Client: The target is a bacterial DUF2703 domain-containing protein: MKHKIELRYWKDCPSWPIAIERLKEIINELKSQGHEIELTLYEVRTDEEAEELRFPGSPTILVDGKDIDEEGARQNPVGLTCRVYNINGKILPVPPLEFIRERIISLLKGK

My starting design is an 83-residue minibinder: SKKKRRRFLAIFRRFEEDGGSLKEIREIIRALGRDMPELGLSDRAQRLVEIAEAALENDKLDDEEIRELFAIIAALVARELEQ

Computed backbone of the complex, before any changes:
């Protein structure tokens, strides 16, 4: 079964290259395990685009259209802005590698 | 205040070029919080500055995480100060 993973980012928020690096590492692991994965990188450029996508800030990672942190996404304002992740009380500008891995694996199982 | 907006913008540009210490990062974030009413920042940017202040005070972040958090705050605030 082919899965689509999308990273949405705003170029002016500097955390997105780190998110790409972490995401590619995890995707390589999953492909080596036989998963079929398509990665798309999408730059959000305008306020109108951010509103249309309901973009909760950069970076956003979607697995088959679902945010890796749906609850956190609802708590971030929609807009052309940076996003923070609250992981066990740490306020981080990019989701940690292990958080991304665990969330992607869960979402691939339909959870 | 146009003068304070220009001062912070210069600080952020210097940090982008040369970097700085974690002590300086903490001082800059505190100064942003103090001077925020005079900077004309969006509600979103003000909230991120407040969150950053709180995150730095609770001391859960390591050095690299602090620098990463500062980088997004500086980028967002600098963009708004240039407008």
């Amino acid at each position: 079964m082919k899965h689509k993973i999308e990273l949405r980012y705003w170029k002016d928020c500097p955390s997105w290259p780190i998110a790409i690096e972490r995401l590619k590492e995890i995707i390589n692991e999953l492909k080596s395990q036989g998963h079929e994965i398509e990665l798309t990188l999408y730059e959000v450029r305008t306020d109108e685009e951010a509103e249309e996508l309901r973009f909760p800030g950069s970076p956003t990672i979607l697995v088959d259209g679902k945010d890796i942190d749906e609850e956190g996404a609802r708590q971030n304002p929609v807009g052309l802005t940076c996003r923070v992740y609250n992981i066990n009380g740490k306020i981080l500008p990019v989701p940690p590698l292990e958080f991304i891995r665990e969330r992607i694996i869960s979402l691939l199982k339909g959870k | 205040s146009k003068k304070k907006r220009r001062r912070f913008l210069a600080i952020f540009r210097r940090f982008e070029e040369d970097g700085g210490s974690l002590k300086e990062i903490r001082e800059i974030i505190r100064a942003l919080g103090r001077d925020m009413p005079e900077l004309g920042l969006s509600d979103r940017a003000q909230r991120l500055v407040e969150i950053a202040e709180a995150a730095l005070e609770n001391d859960k972040l390591d050095d690299e995480e602090i620098r990463e958090l500062f980088a997004i705050i500086a980028a967002l605030v600098a963009r708004e100060l240039e407008q």

How does it sit?

Consultant: All the structures and effects here come from computation, not experiment. On binder helix 3, R44 rests against target T81, L48 against target C82 and V84, and I51 and A55 against target I91. The binder's loop residues K60 and L61 meet target G89 and K90.

On binder helix 4, E65 forms a salt bridge with target K90, E68 touches target P93, and I72 nestles among target C13, P14, C82 and P93. Further along, A75 faces target P14, while L76 and R79 lie against target W10, with R79 also pairing with target D12.

Client: Does combining R to E at position 44, L to E at 61 and I to T at 72 gain affinity?

Consultant: No, predicted affinity falls sharply, and no reliable binding arrangement emerges. Threonine probably fills the nonpolar site around binder I72 poorly, though either new negative charge could also hurt.

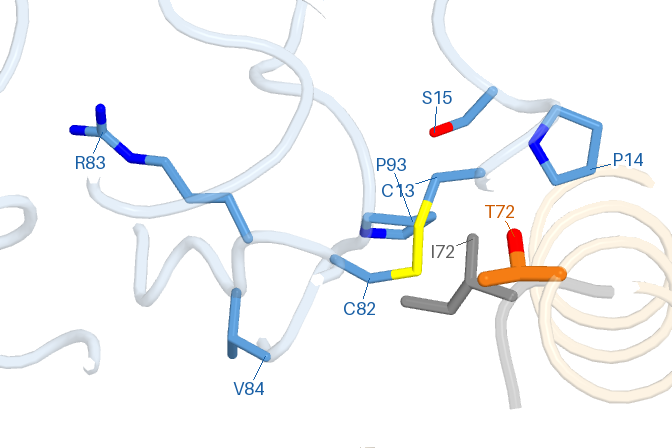
I to T at position 72, with the old side chain gray, the new one orange, and target residues including C13, P14, C82 and P93 blue. Only one of the repeated predictions is pictured each time, with dashes for its possible hydrogen bonds; a bond that most other predictions lack is treated as absent in the text.

Client: With L to E at position 48 and L to F at 76, does the binder hold on any differently?

Consultant: Yes, it is predicted to lose hold. Binder E48 keeps target C82 but loses V84, while binder F76 still meets target W10. Binder I72 also slips off both target cysteines. New contacts elsewhere apparently cannot replace that nonpolar packing.

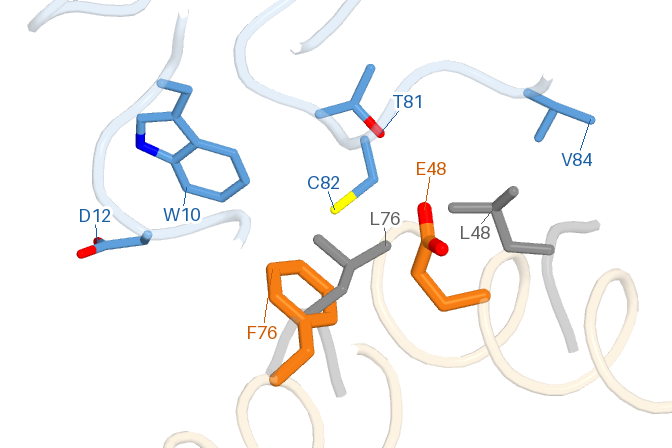
L to F at position 76 and L to E at 48, with target W10, T81, C82 and V84.

Client: Will K to S at position 60, E to W at 68 and R to V at 79 let it engage more strongly?

Consultant: No, far less strongly in the prediction, which cannot place the binder with confidence. Valine cannot reproduce the salt bridge to target D12, and tryptophan may crowd target P93, but the three effects cannot be separated.

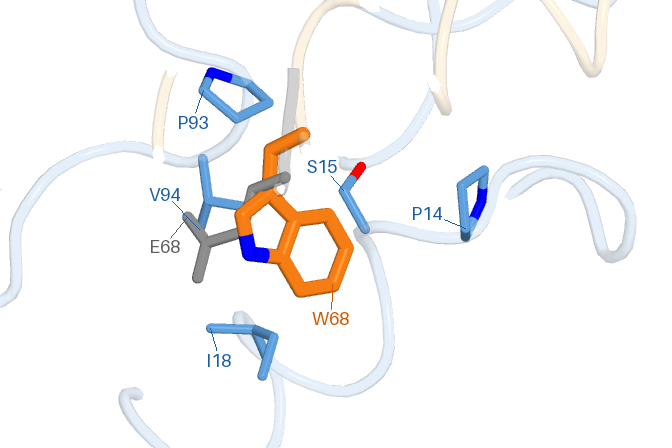
E to W at position 68, with target P14, S15, I18 and P93.

Client: Would a variant with I to L at position 51, E to L at 68 and R to Y at 79 bind better or worse?

Consultant: Far better, as modelled, so it becomes the parent, the design that further substitutions build on. Where glutamate touched only target P93, binder L68 reaches target S15, I18, P93 and V94, a largely nonpolar patch that plausibly prefers leucine to a charge. Binder Y79 gives up the salt bridge but stays against target W10, and binder L51 only grazes target V84 and I91. No substitution can take the credit alone.

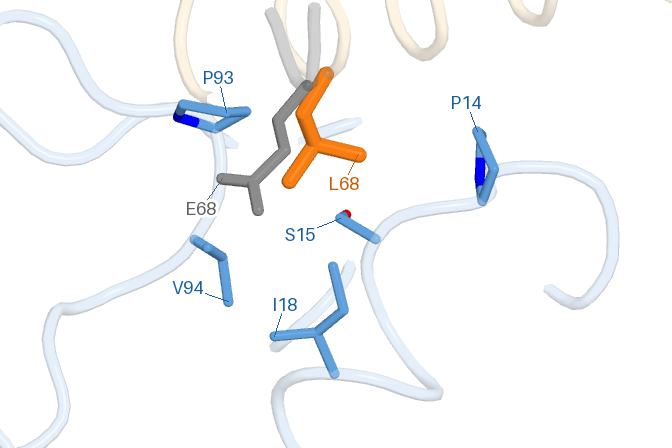
E to L at position 68, with target S15, I18, P93 and V94.

Client: Is R to Q at position 44 with L to Y at 51 a gain-of-affinity pair?

Consultant: No, computed affinity drops greatly, leaving no dependable complex. In the parent, R44 pairs with target D47 and lies along target P77 and T81. Glutamine lacks its charge and reach, and tyrosine may be too large beside target V84 and I91.

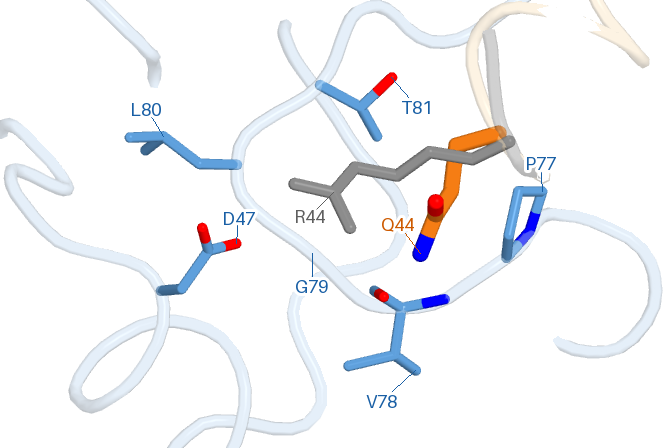
R to Q at position 44, overlaid on the parent's pose, with target D47, P77 and T81.

Client: If we swap in R to F at position 44 and L to I at 69, does the hold change?

Consultant: Yes, the modelled hold is much weaker and the placement uncertain. Parent L69, on helix 4, only brushes target V84, I91 and P93. Losing the arginine's contacts seems the likelier cause, although isoleucine's branching near the backbone could disturb the helix.

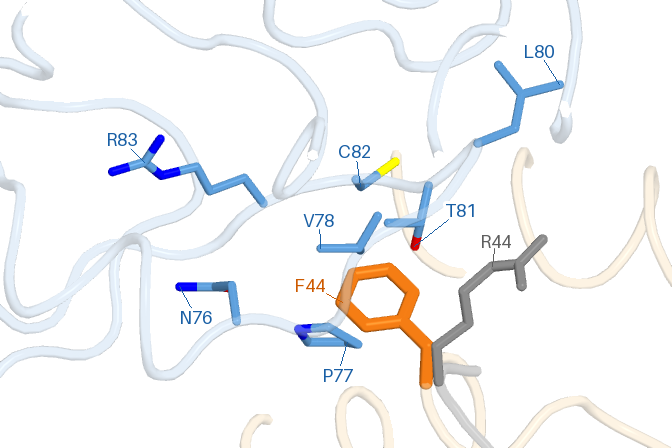
R to F at position 44, overlaid on the parent's pose, with target P77, T81 and C82.

Client: Will L to I at position 61 and L to K at 68 strengthen engagement?

Consultant: No, it is expected to be far weaker, with no convincing fit. Lysine would return a charge to the patch around target I18 and P93, which is probably costly. Isoleucine may also alter how the binder loop meets target K90.

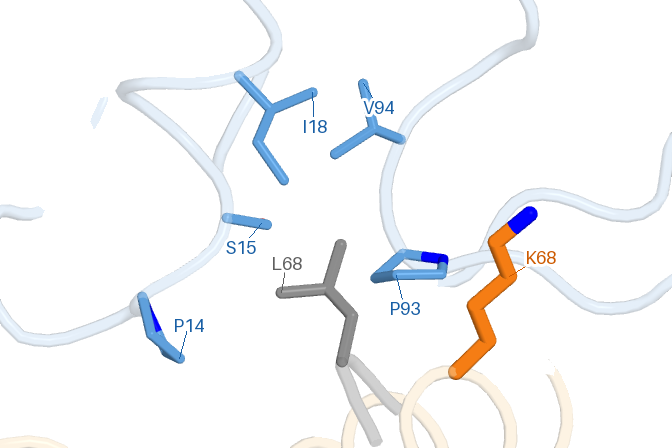
L to K at position 68, with target S15, I18, P93 and V94.

Client: Would A to Q at position 55 with E to D at 65 bind better or worse than the parent?

Consultant: Neither; predicted binding is about the same, so the parent stays. Binder Q55 adds a hydrogen bond to the backbone of target I91, while the shorter binder D65 keeps target L92 but loses the salt bridge to target K90. The changes may cancel, or each may matter little.

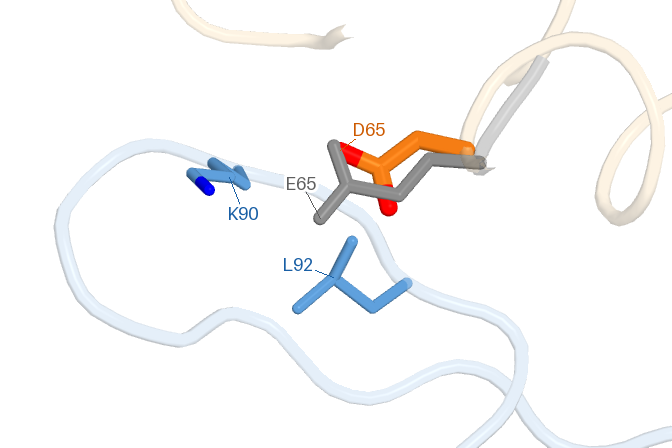
E to D at position 65, with target K90 and L92.

Client: Do A to M at position 55 and Y to R at 79 raise affinity?

Consultant: No, they reduce predicted affinity. Binder M55 touches target K90 as well as I91, and binder R79 regains target D12 while keeping W10. However, binder R44 trades target D47 and T81 for hydrogen bonds elsewhere. The contacts give no clear explanation, but restoring a salt bridge does not guarantee a gain.

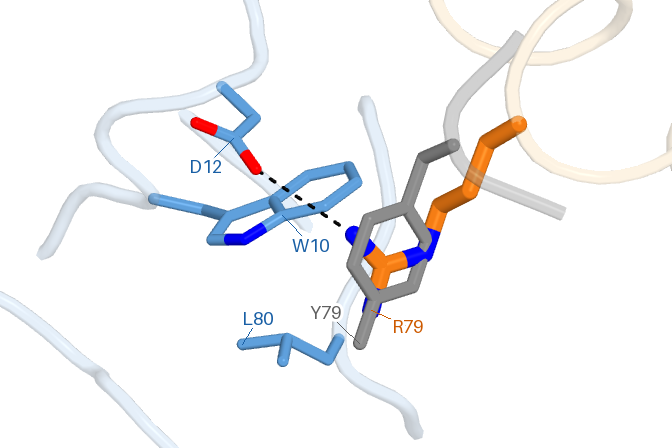
Y to R at position 79, with target W10, D12 and L80.

Client: With K to T at position 60 and A to L at 75, does it hold on differently?

Consultant: Yes, it loses much of its predicted hold and has no trustworthy placement. Parent A75 already touches target P14, so leucine may not fit. Threonine might also lose the contact that parent K60 makes with target K90.

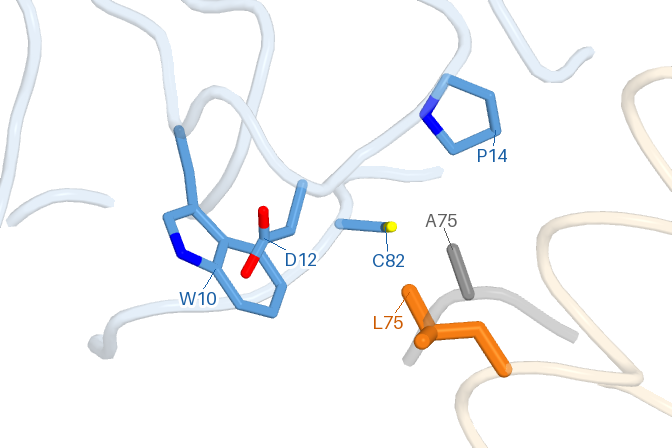
A to L at position 75, with target W10, D12, P14 and C82.

Client: Will A to V at position 55 and A to I at 75 make it engage more strongly?

Consultant: No, far less strongly as computed, with no well-defined complex. The alanines sit against target I91 and P14, respectively. Both replacements are bulkier and less favorable in helices, so crowding or helix strain could be responsible.

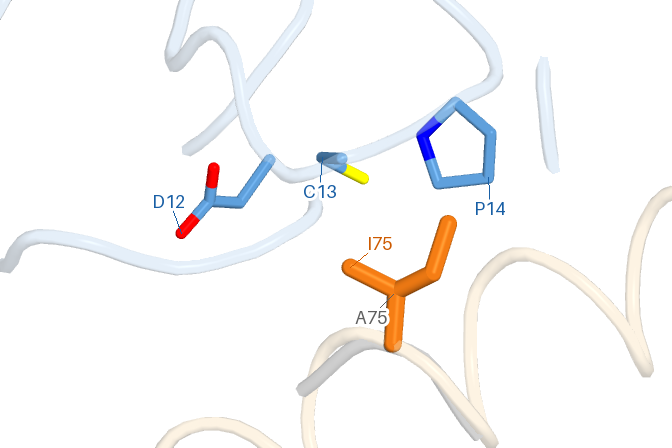
A to I at position 75, overlaid on the parent's pose, with target D12, C13 and P14.

Client: Would L to W at position 68 with L to F at 76 bind better or worse?

Consultant: Far worse than the parent, by prediction. Binder W68 keeps target I18 and gains P14, but loses S15, P93 and V94. Binder F76 retains target W10 and T81. That suggests tryptophan is oversized for the patch, without clearing phenylalanine of blame.

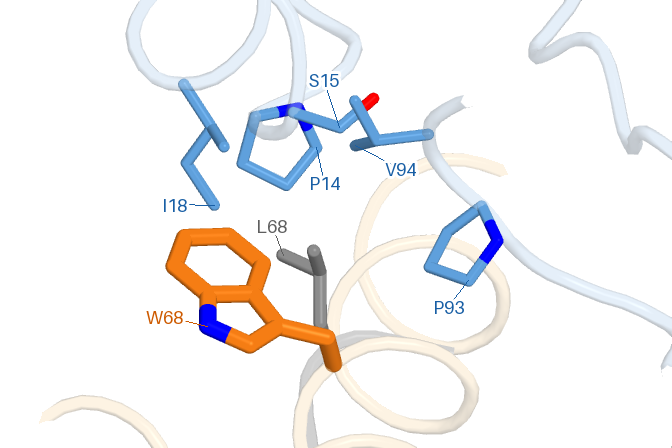
L to W at position 68, with target P14, S15, I18, P93 and V94.

Client: Are I to F at position 72 and L to I at 76 together a gain in affinity?

Consultant: No, expected affinity falls steeply, and the binder's position is unresolved. Parent I72 fits among target C13, P14, C82 and P93, where a rigid ring may lack room. Isoleucine at 76 could also sit less well against target W10 and T81.

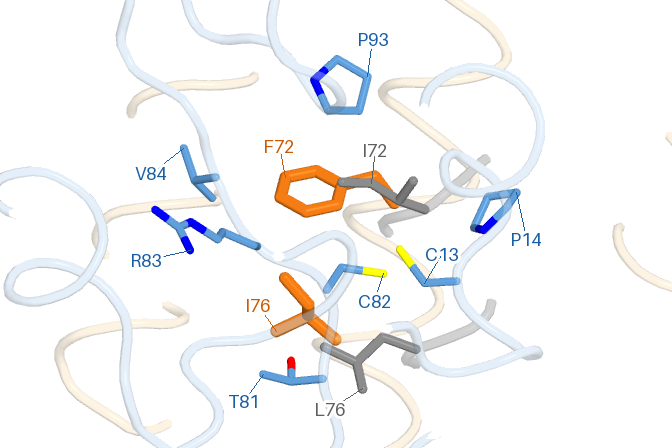
I to F at position 72 and L to I at 76, with target C13, P14, T81, C82 and P93.

Client: If we swap in L to F at position 61 and Y to W at 79, is the hold any different?

Consultant: Yes, the predicted hold is far poorer, with no credible docking. In the parent, these positions meet target K90 and W10, respectively. Both side chains grow, and either might obstruct the fit.

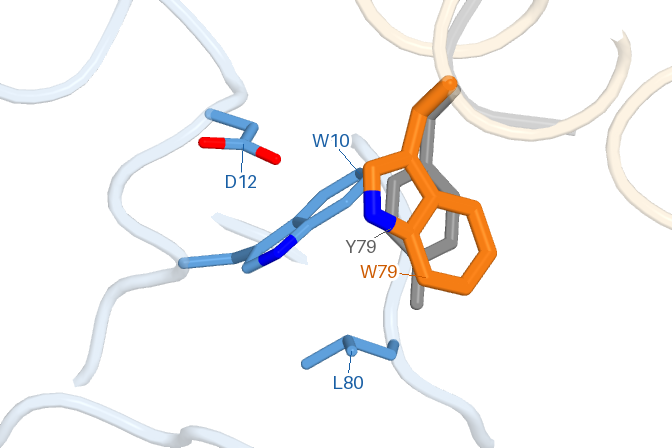
Y to W at position 79, overlaid on the parent's pose, with target W10, D12 and L80.

Client: Will R to Y at position 47 and L to F at 68 let it engage more strongly?

Consultant: No, about as strongly in the model, so neither is kept. On binder helix 3, R47 only skims target Q75, whereas tyrosine rests on target N76 and P77. Binder F68 covers the same target residues as leucine, suggesting that this patch accepts a single ring.

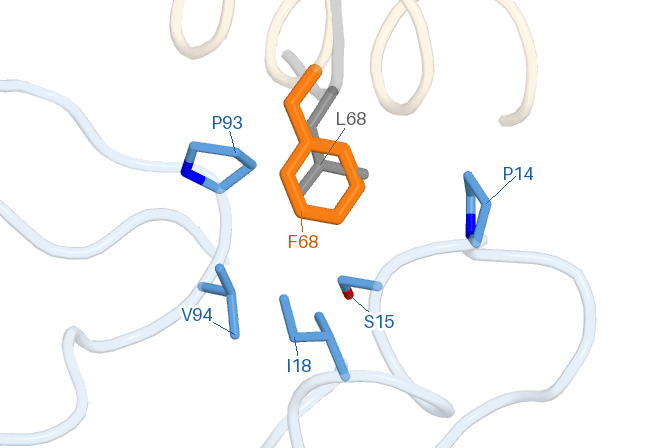
L to F at position 68, with target S15, I18, P93 and V94.

Client: Would L to N at position 61 with L to K at 76 bind better or worse than the parent?

Consultant: Better, as predicted, and this variant becomes the parent. Binder N61 exchanges packing against target K90 for a hydrogen bond to the backbone of target I91. Binder K76 keeps target W10 and T81 and adds a hydrogen bond to the backbone of target L80: lysine's long hydrocarbon stem can pack while its tip donates a bond. Either new bond may contribute.

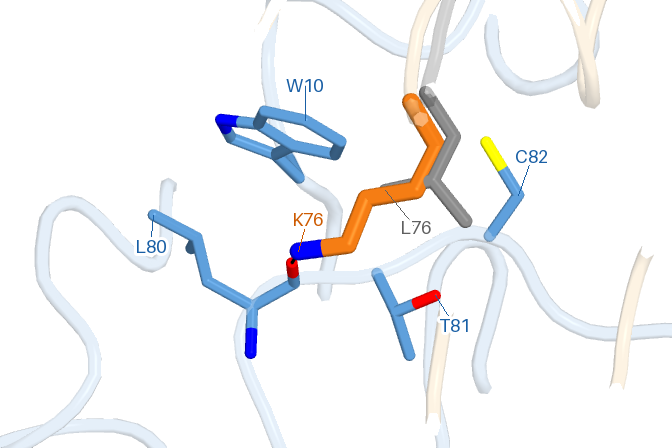
L to K at position 76, with target W10, L80, T81 and C82.

Client: Which design is best overall?

Consultant: That one, with a confidently modelled interface and predicted binding far better than the start. It carries L51, N61, L68, K76 and Y79: SKKKRRRFLAIFRRFEEDGGSLKEIREIIRALGRDMPELGLSDRAQRLVELAEAALENDKNDDEEIRLLFAIIAAKVAYELEQ

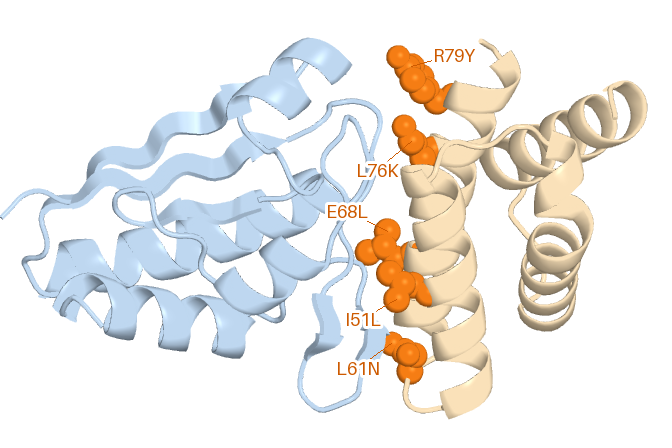
The whole final complex, with the target pale blue, the binder pale orange, and side chains that differ from the start as orange spheres.

Client: What does this target want from a binder?

Consultant: The substitutions came in groups, so individual preferences are inferences. The predictions favor a nonpolar center on binder helix 4: leucine or phenylalanine at 68 near target S15 and P93, isoleucine at 72 among the target's cysteines and prolines, and a small alanine at 75. Beside target W10, they favor tyrosine at 79 and lysine at 76, which also reaches the target backbone.

Elsewhere on the binder, they favor arginine at 44 along target P77 and T81, leucines at 48 and 51 near target C82 and V84, and asparagine at 61 to bond with the target strand. They argue against replacing R44 or I72, placing a charge at 68 or an acid at 48, enlarging 75, or using phenylalanine at 76 or tryptophan at 68 or 79.